Binder design against PraB

The target is PraB, the protein activator of alkane oxidation from an unclassified Stenotrophomonas.

Target sequence: MKVMGMHHLGMSLVAVGLLASGIAHASGLTPVDSVFEGMGAIKLSAGPYSGTCSVTLFGDIDPAGAGKIDGDVSEFSGTSRGCAVIRGSGSWAVLPTSATTLEIRDVRVNGPFGVYCSGTLDGTLIGGRLSLTGKLDSNVGLPCGIDGILETTPEVGISWP

Starting minibinder sequence: PSSEYLADLIFKLIFNDDLSNEEIVEILRELASAGFKVDKETAEKLLKNSDGDEFDFEFEEEQ

Predicted complex (target, then binder):
Amino acid sequence: MKVMGMHHLGMSLVAVGLLASGIAHASGLTPVDSVFEGMGAIKLSAGPYSGTCSVTLFGDIDPAGAGKIDGDVSEFSGTSRGCAVIRGSGSWAVLPTSATTLEIRDVRVNGPFGVYCSGTLDGTLIGGRLSLTGKLDSNVGLPCGIDGILETTPEVGISWP
Amino acid sequence: PSSEYLADLIFKLIFNDDLSNEEIVEILRELASAGFKVDKETAEKLLKNSDGDEFDFEFEEEQ
Repeated sequence: MKVMGMHHLGMSLVAVGLLASGIAHASGLTPVDSVFEGMGAIKLSAGPYSGTCSVTLFGDIDPAGAGKIDGDVSEFSGTSRGCAVIRGSGSWAVLPTSATTLEIRDVRVNGPFGVYCSGTLDGTLIGGRLSLTGKLDSNVGLPCGIDGILETTPEVGISWP
Repeated sequence: PSSEYLADLIFKLIFNDDLSNEEIVEILRELASAGFKVDKETAEKLLKNSDGDEFDFEFEEEQ
């Protein structure tokens, strides 16, 4: 009956207070640990010339929400002659910049005969719809540009804290 | 020919859909003359192919 001396200092619950080692929530893409594709029409420009291609991009999102597009397996098609001779290459990092915007970095798009365009594209991602725009540098001094809309499957989103 | 001129020819080849096959062949010959390797597969992709059109590609043969 009287072991009341167990002392109340024990604030038992104090205790162990779960060390809420809450993992800091970082920005990223959703769904994590997934693959996705983006499909749509993209206007490509090179100097004073331009054409529109149907483009399919393939990417993945790791368990931490880091996204990338595998340019090596990108598909370009369409009735514009250049679509048959354009190929993506490299790994393009996808980096959120707000709740609805992102950058795609390290983009490289190759034409024939050793010509390529490279750089960063800006995008808006809302409801799985990715609107892309950007000016790219070419290895031959003429400007390149990309402008268009891709629909992501499954729907890709941004987690922005 | 300058590097800017050759770059413009390449971009024109890619995106000027109004070029005739004859104009495409002339551009490809000019690029080959400047030292570019014009492989058959690339040339075939650049040349229009419609009913009745001739598809003449000889850039991979020695001249």

All structures and binding changes described here come from computer predictions of each variant's interface, and none has been measured.

In the binder's loop after helix 1, Asp17 hydrogen-bonds to the target's Ser80 and to the backbone of its Arg81. What does the replacement D17Y do?

Prediction: The mutant ranks worse, and the starting design remains the parent. Tyr17 only grazes Arg81 and makes neither hydrogen bond. A bulky ring is probably a poor substitute for a short carboxylate at this polar edge.

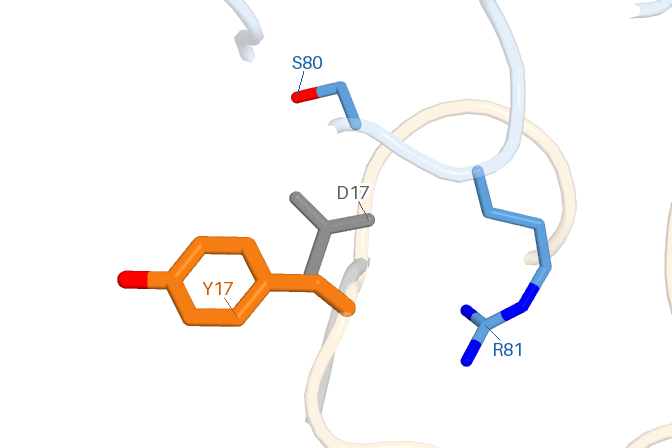
D17Y beside target Ser80 and Arg81, with the old side chain gray, the new one orange and target residues blue. Each close-up shows one of several predicted models, with close polar atoms joined by dashes; the text counts only contacts that most of the models share.

On binder helix 1, Ile10 touches target Phe113 and Val115, while Phe11 lies against Ala46, Tyr49, Val115, Val140 and Leu142. How does a mutant with I10A and F11M fare?

Prediction: Computed binding goes down. Ala10 hardly reaches Val115, and Met11 keeps only Ala46 and Leu142. Both replacements cover less of the nonpolar surface, so either could be responsible.

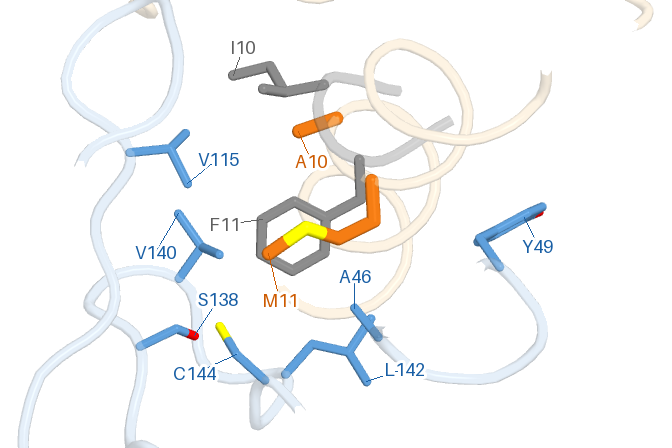
I10A and F11M, with target residues including Ala46, Tyr49, Val115, Val140 and Leu142.

Further along that helix, Leu13 touches target Phe113 and makes a backbone hydrogen bond to Arg81. What happens when L13Y is paired with F11I, at the ring that spans target Tyr49 and Leu142?

Prediction: This mutant ranks far worse. It has no reliably modelled position on the target, so its contacts cannot be read. Losing the ring at 11 or adding bulk at 13 could be the cause.

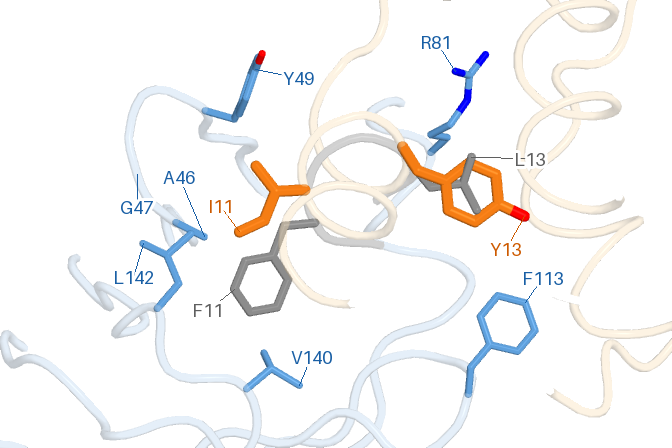
F11I and L13Y, with target residues including Tyr49, Arg81, Phe113 and Leu142.

Binder Phe15, at the end of helix 1, nestles among target Leu44, Ala46, Tyr49, Ser50, Gly51 and Ile86. What follows from F15N together with I10L, at the residue touching target Phe113 and Val115?

Prediction: Computed binding drops sharply. Asn15 reaches only Tyr49 and Ser50, Leu10 trades Phe113 for Val140, and binder Phe11 slips off Tyr49 and Val115. A small polar amide probably cannot fill the ring's largely nonpolar site, though I10L may contribute.

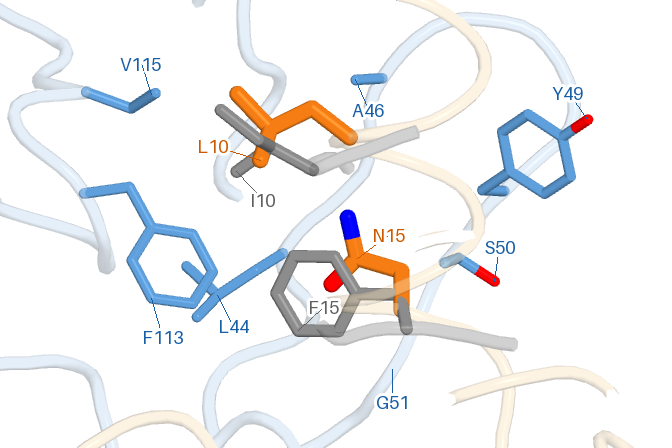
F15N and I10L, with target residues including Leu44, Tyr49, Phe113 and Val115.

Target Phe113 is touched both by binder Ile10 and by Phe36, in the binder's loop after helix 2. How do I10M and F36I compare with the parent?

Prediction: The ranking is about the same, so neither is kept. Met10 still meets Phe113 and Val115, and Ile36 still meets Phe113. These positions seem to accept other sizeable hydrophobic side chains.

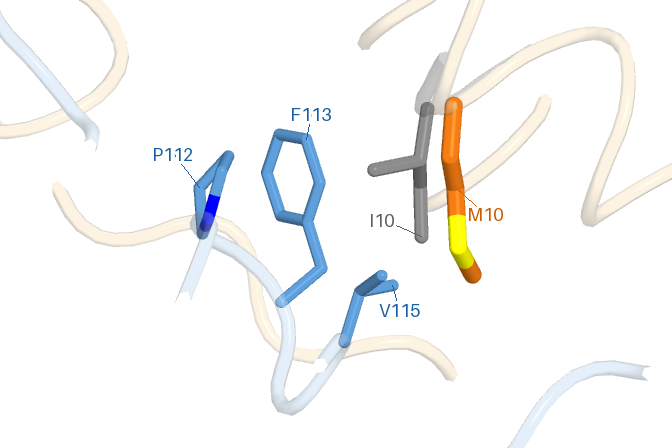
I10M beside target Pro112, Phe113 and Val115.

Ile24 on binder helix 2 rests against target Arg81, and Thr42 on helix 3 against Phe113. What is the effect of I24Y with T42I?

Prediction: The mutant ranks worse. Both new residues keep the old partners, and binder Asn21 even gains a hydrogen bond to Arg81. The contacts do not explain the decline.

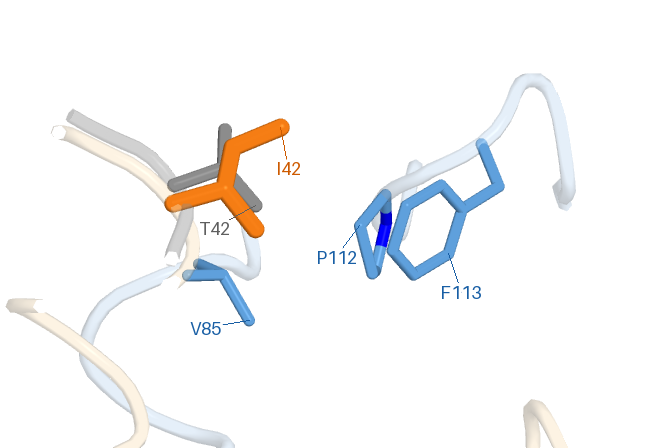
T42I near target Val85, Pro112 and Phe113.

Binder Lys48, in a loop, has no lasting contact with the target, while Phe15 fills the site lined by target Leu44, Ala46 and Ile86. Where do F15V and K48H leave the design?

Prediction: It ranks far worse. His48 gains a hydrogen bond to Arg81, but Val15 touches only Tyr49 and Ser50, and binder Phe11 loses Tyr49. Valine retains the same contacts as asparagine did, suggesting that position 15 needs size as well as hydrophobicity, although neither was tested alone.

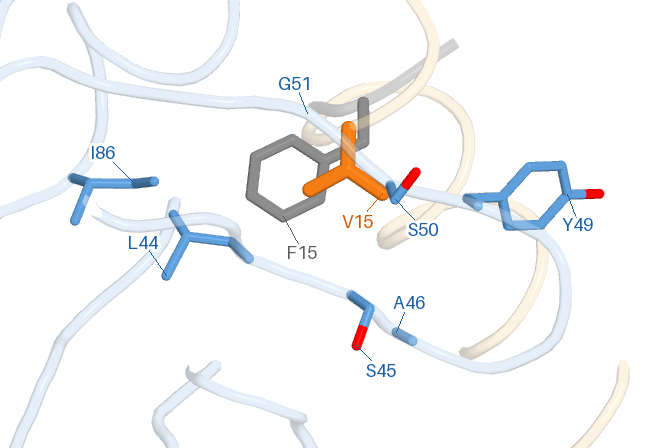
F15V among target residues including Leu44, Ala46, Tyr49, Ser50 and Ile86.

Ile14 on binder helix 1 touches target Gly82, Ile86 and Pro112, and its backbone hydrogen-bonds to that of Gly82. What does I14F change?

Prediction: Computed binding holds roughly level, and the parent stays. Phe14 keeps the backbone bond, Gly82 and Pro112, but exchanges Ile86 for Val85. Elsewhere, binder Thr42 gains Pro112, while Phe15 loses Ala46 and Asp17 loses Ser80. The ring appears to fit without a net benefit.

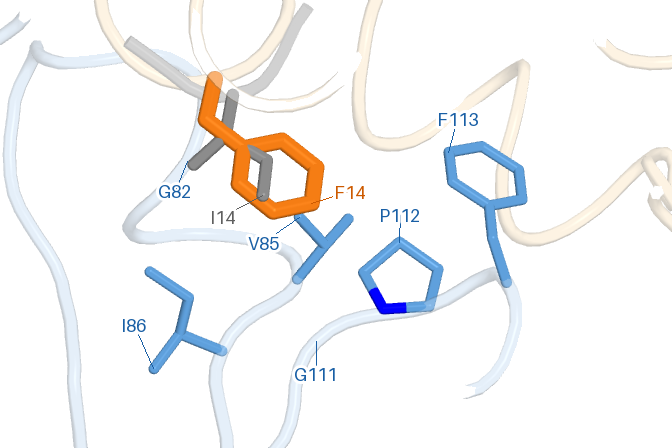
I14F with target residues including Gly82, Val85, Ile86 and Pro112.

What about I14M, at the same binder isoleucine between target Gly82, Ile86 and Pro112?

Prediction: The mutant ranks better and becomes the parent. Met14 keeps those partners and the backbone bond, and binder Ile10 now reaches Pro112. Binder Leu13 loses Phe113 and Asp17 loses Ser80, so those contacts seem dispensable here. The flexible, unbranched chain may settle in more easily, but the contacts alone do not account for the gain.

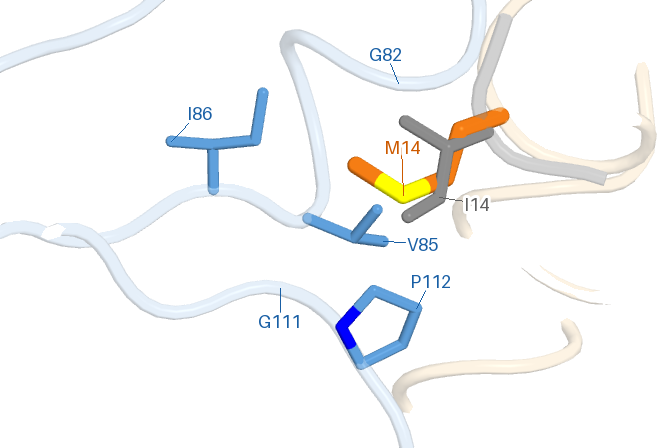
I14M with target residues including Gly82, Val85, Ile86 and Pro112.

Leu46 on binder helix 3 lies against target Arg81, Val85 and Phe113. How does L46D fare?

Prediction: Computed binding falls steeply. Asp46 touches only Arg81, and binder Ile10, Phe15 and Lys45 lose Pro112, Ala46 and Ala84, respectively. Even with an arginine nearby, a carboxylate apparently cannot make up for the hydrophobic contact with Val85 and Phe113.

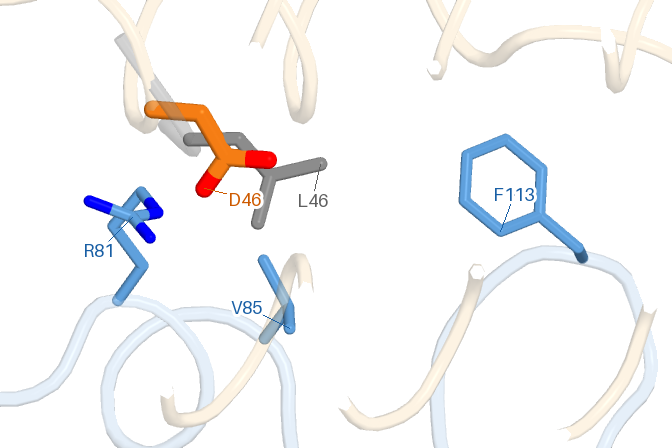
L46D beside target Arg81, Val85 and Phe113.

In the parent, binder Leu13 makes a backbone hydrogen bond to target Arg81, and Phe36 touches Phe113. What do L13A and F36I do together?

Prediction: Computed binding goes up, and both replacements are carried forward. Ala13 only brushes Arg81, and Ile36 keeps Phe113. Binder Met14 adds Val85 and Asp17 regains its bond to Ser80, while Asn16 gives up a backbone bond to Arg81. Smaller side chains may let the neighbors seat better, but neither replacement can be credited alone.

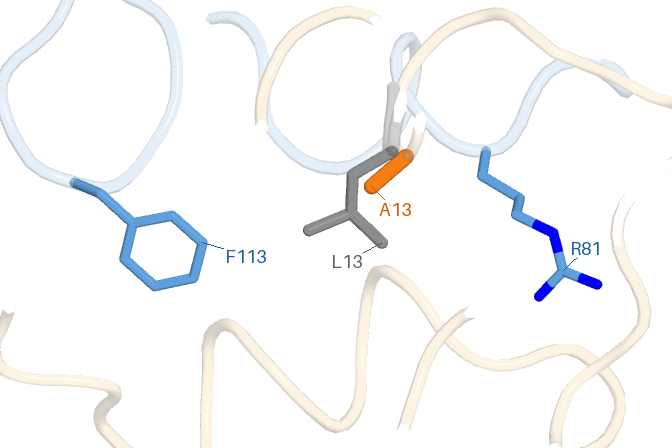
L13A near target Arg81 and Phe113.

Binder Ile10 now touches target Pro112, Phe113 and Val115, and Lys45 on helix 3 touches Ala84 and Val85. What comes of I10N with K45I?

Prediction: The mutant ranks worse than the parent. Asn10 hydrogen-bonds to the backbone of Pro112 but leaves Phe113 and Val115, while Ile45 keeps the lysine's partners. Binder Phe11 also loses Val140, and Ile36 loses Phe113. The new bond probably does not repay the lost hydrophobic contact, though K45I may share the cost.

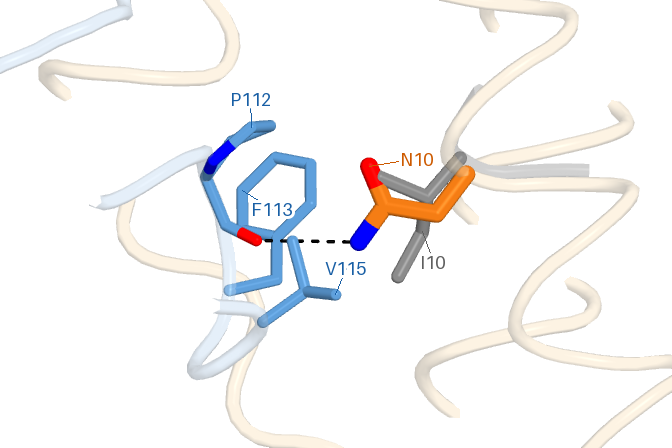
I10N beside target Pro112, Phe113 and Val115.

Glu4, early in binder helix 1, just skims target Val140 and Leu142, and the binder's loop residue Asn16 skims Tyr49. How does the pair E4L and N16D rank?

Prediction: It ranks about level and is not kept. Leu4 settles against Gly141 and Leu142, binder Ala7 also reaches Leu142, and Asp16 stays marginal. Extra contact at this rim seems to add little.

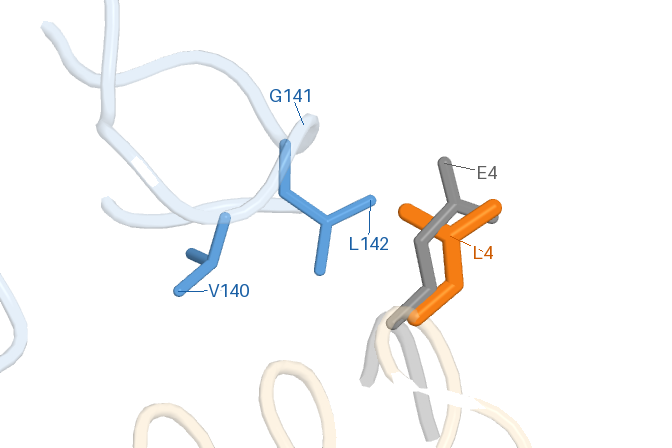
E4L beside target Val140, Gly141 and Leu142.

Binder Ile24 leans on target Arg81, and the binder's loop residue Asp39 is at the fringe of Phe113. What is the result of I24V with D39P?

Prediction: Computed binding is essentially unchanged, so the parent stands. Val24 still meets Arg81 and Pro39 makes fuller contact with Phe113, while binder Lys45 loses Ala84. These small shifts may be unimportant or may offset each other.

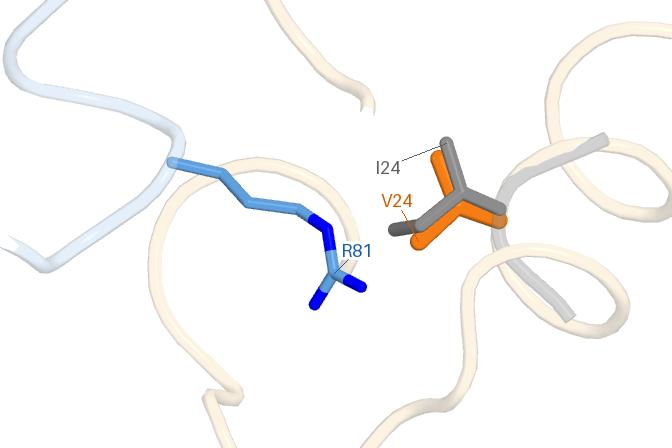
I24V beside target Arg81.

Ser20, just before binder helix 2, makes only glancing contact with target Arg81. What does S20T do?

Prediction: The ranking hardly moves, and serine stays. Thr20 is equally distant from Arg81, so its extra methyl group probably has little to touch.

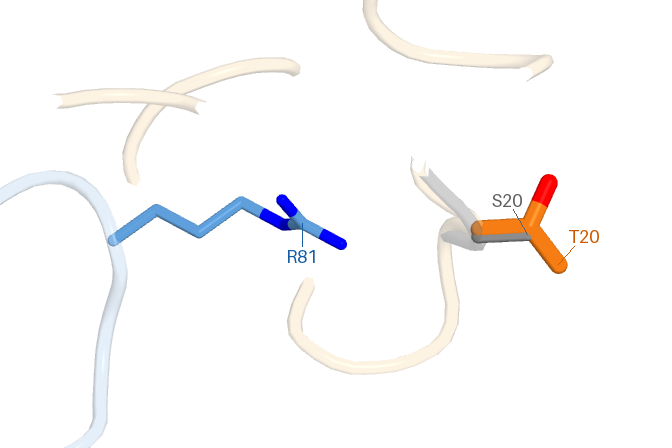
S20T near target Arg81.

Binder Met14 contacts target Gly82, Val85, Ile86 and Pro112 and holds the backbone bond to Gly82. How does M14L compare?

Prediction: The two rank about the same, and methionine is retained. Leu14 keeps the bond, Gly82 and Pro112 but loses Val85 and Ile86, and binder Ile10 loses Pro112. Methionine's longer reach therefore seems not to be essential.

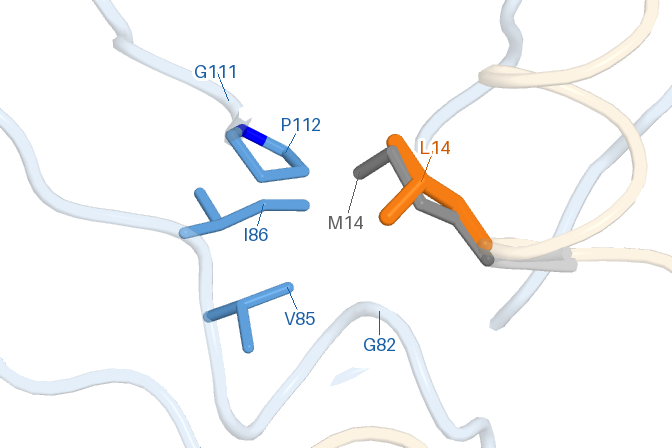
M14L with target residues including Gly82, Val85, Ile86 and Pro112.

What happens when I24V is made alone, shortening the binder side chain that rests on target Arg81?

Prediction: Computed binding stays about where it is, and the replacement is not kept. Val24 preserves the Arg81 contact, and binder Thr42 picks up Pro112. Isoleucine's additional carbon appears to matter little.

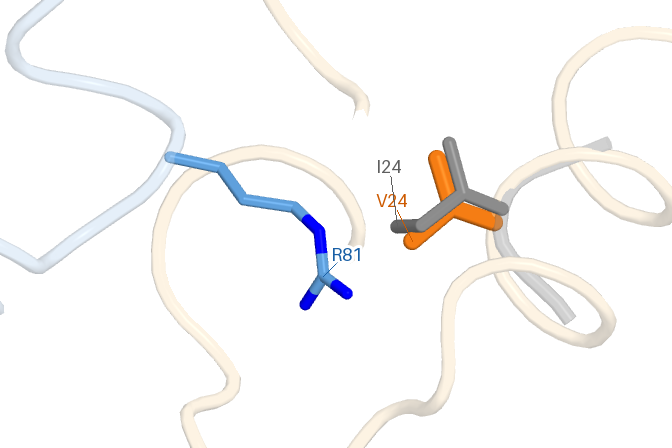
I24V next to target Arg81.

The best design overall carries L13A, I14M and F36I. It ranks far better than the start, and its interface is predicted with confidence.

Final sequence: PSSEYLADLIFKAMFNDDLSNEEIVEILRELASAGIKVDKETAEKLLKNSDGDEFDFEFEEEQ

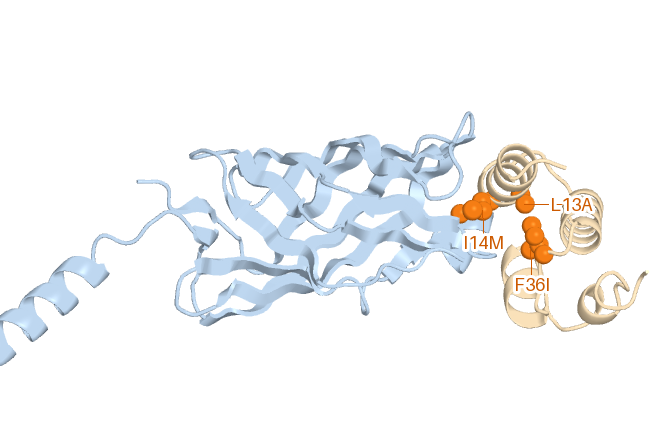
The final complex, with the target pale blue, the binder pale orange and the side chains that differ from the start as orange spheres.

The predictions favor a binder whose first helix presents large hydrophobic side chains to PraB. Phe11 covers target Ala46, Tyr49, Val115, Val140 and Leu142, and Phe15 fills the site around Leu44 and Ile86. Every mutant that replaces either ring ranks worse, though each also carries another replacement. Position 10 appears to need a sizeable nonpolar side chain for target Phe113 and Val115. At position 14, whose backbone bonds to target Gly82, methionine ranks above isoleucine and leucine is about as good as methionine.

The binder's Leu28, Leu31, Ile36, Val38, Thr42 and Leu46 surround target Phe113, and the predictions favor keeping that cluster largely nonpolar, with leucine preferred to aspartate at 46. Alanine at 13 and isoleucine at 36 are favored as a pair. At the polar edge, binder Asp8 hydrogen-bonds to target Tyr49, Asp17 to Ser80 and Asn21 to Arg81, and tyrosine at 17 lowers computed binding.

The changes to avoid, as modelled, are shrinking the aromatic anchors and trading hydrophobic contact for a charge or a hydrogen bond. The replacements tried at binder positions 4, 16, 20 and 39, and valine at 24, are tolerated but bring no predicted gain.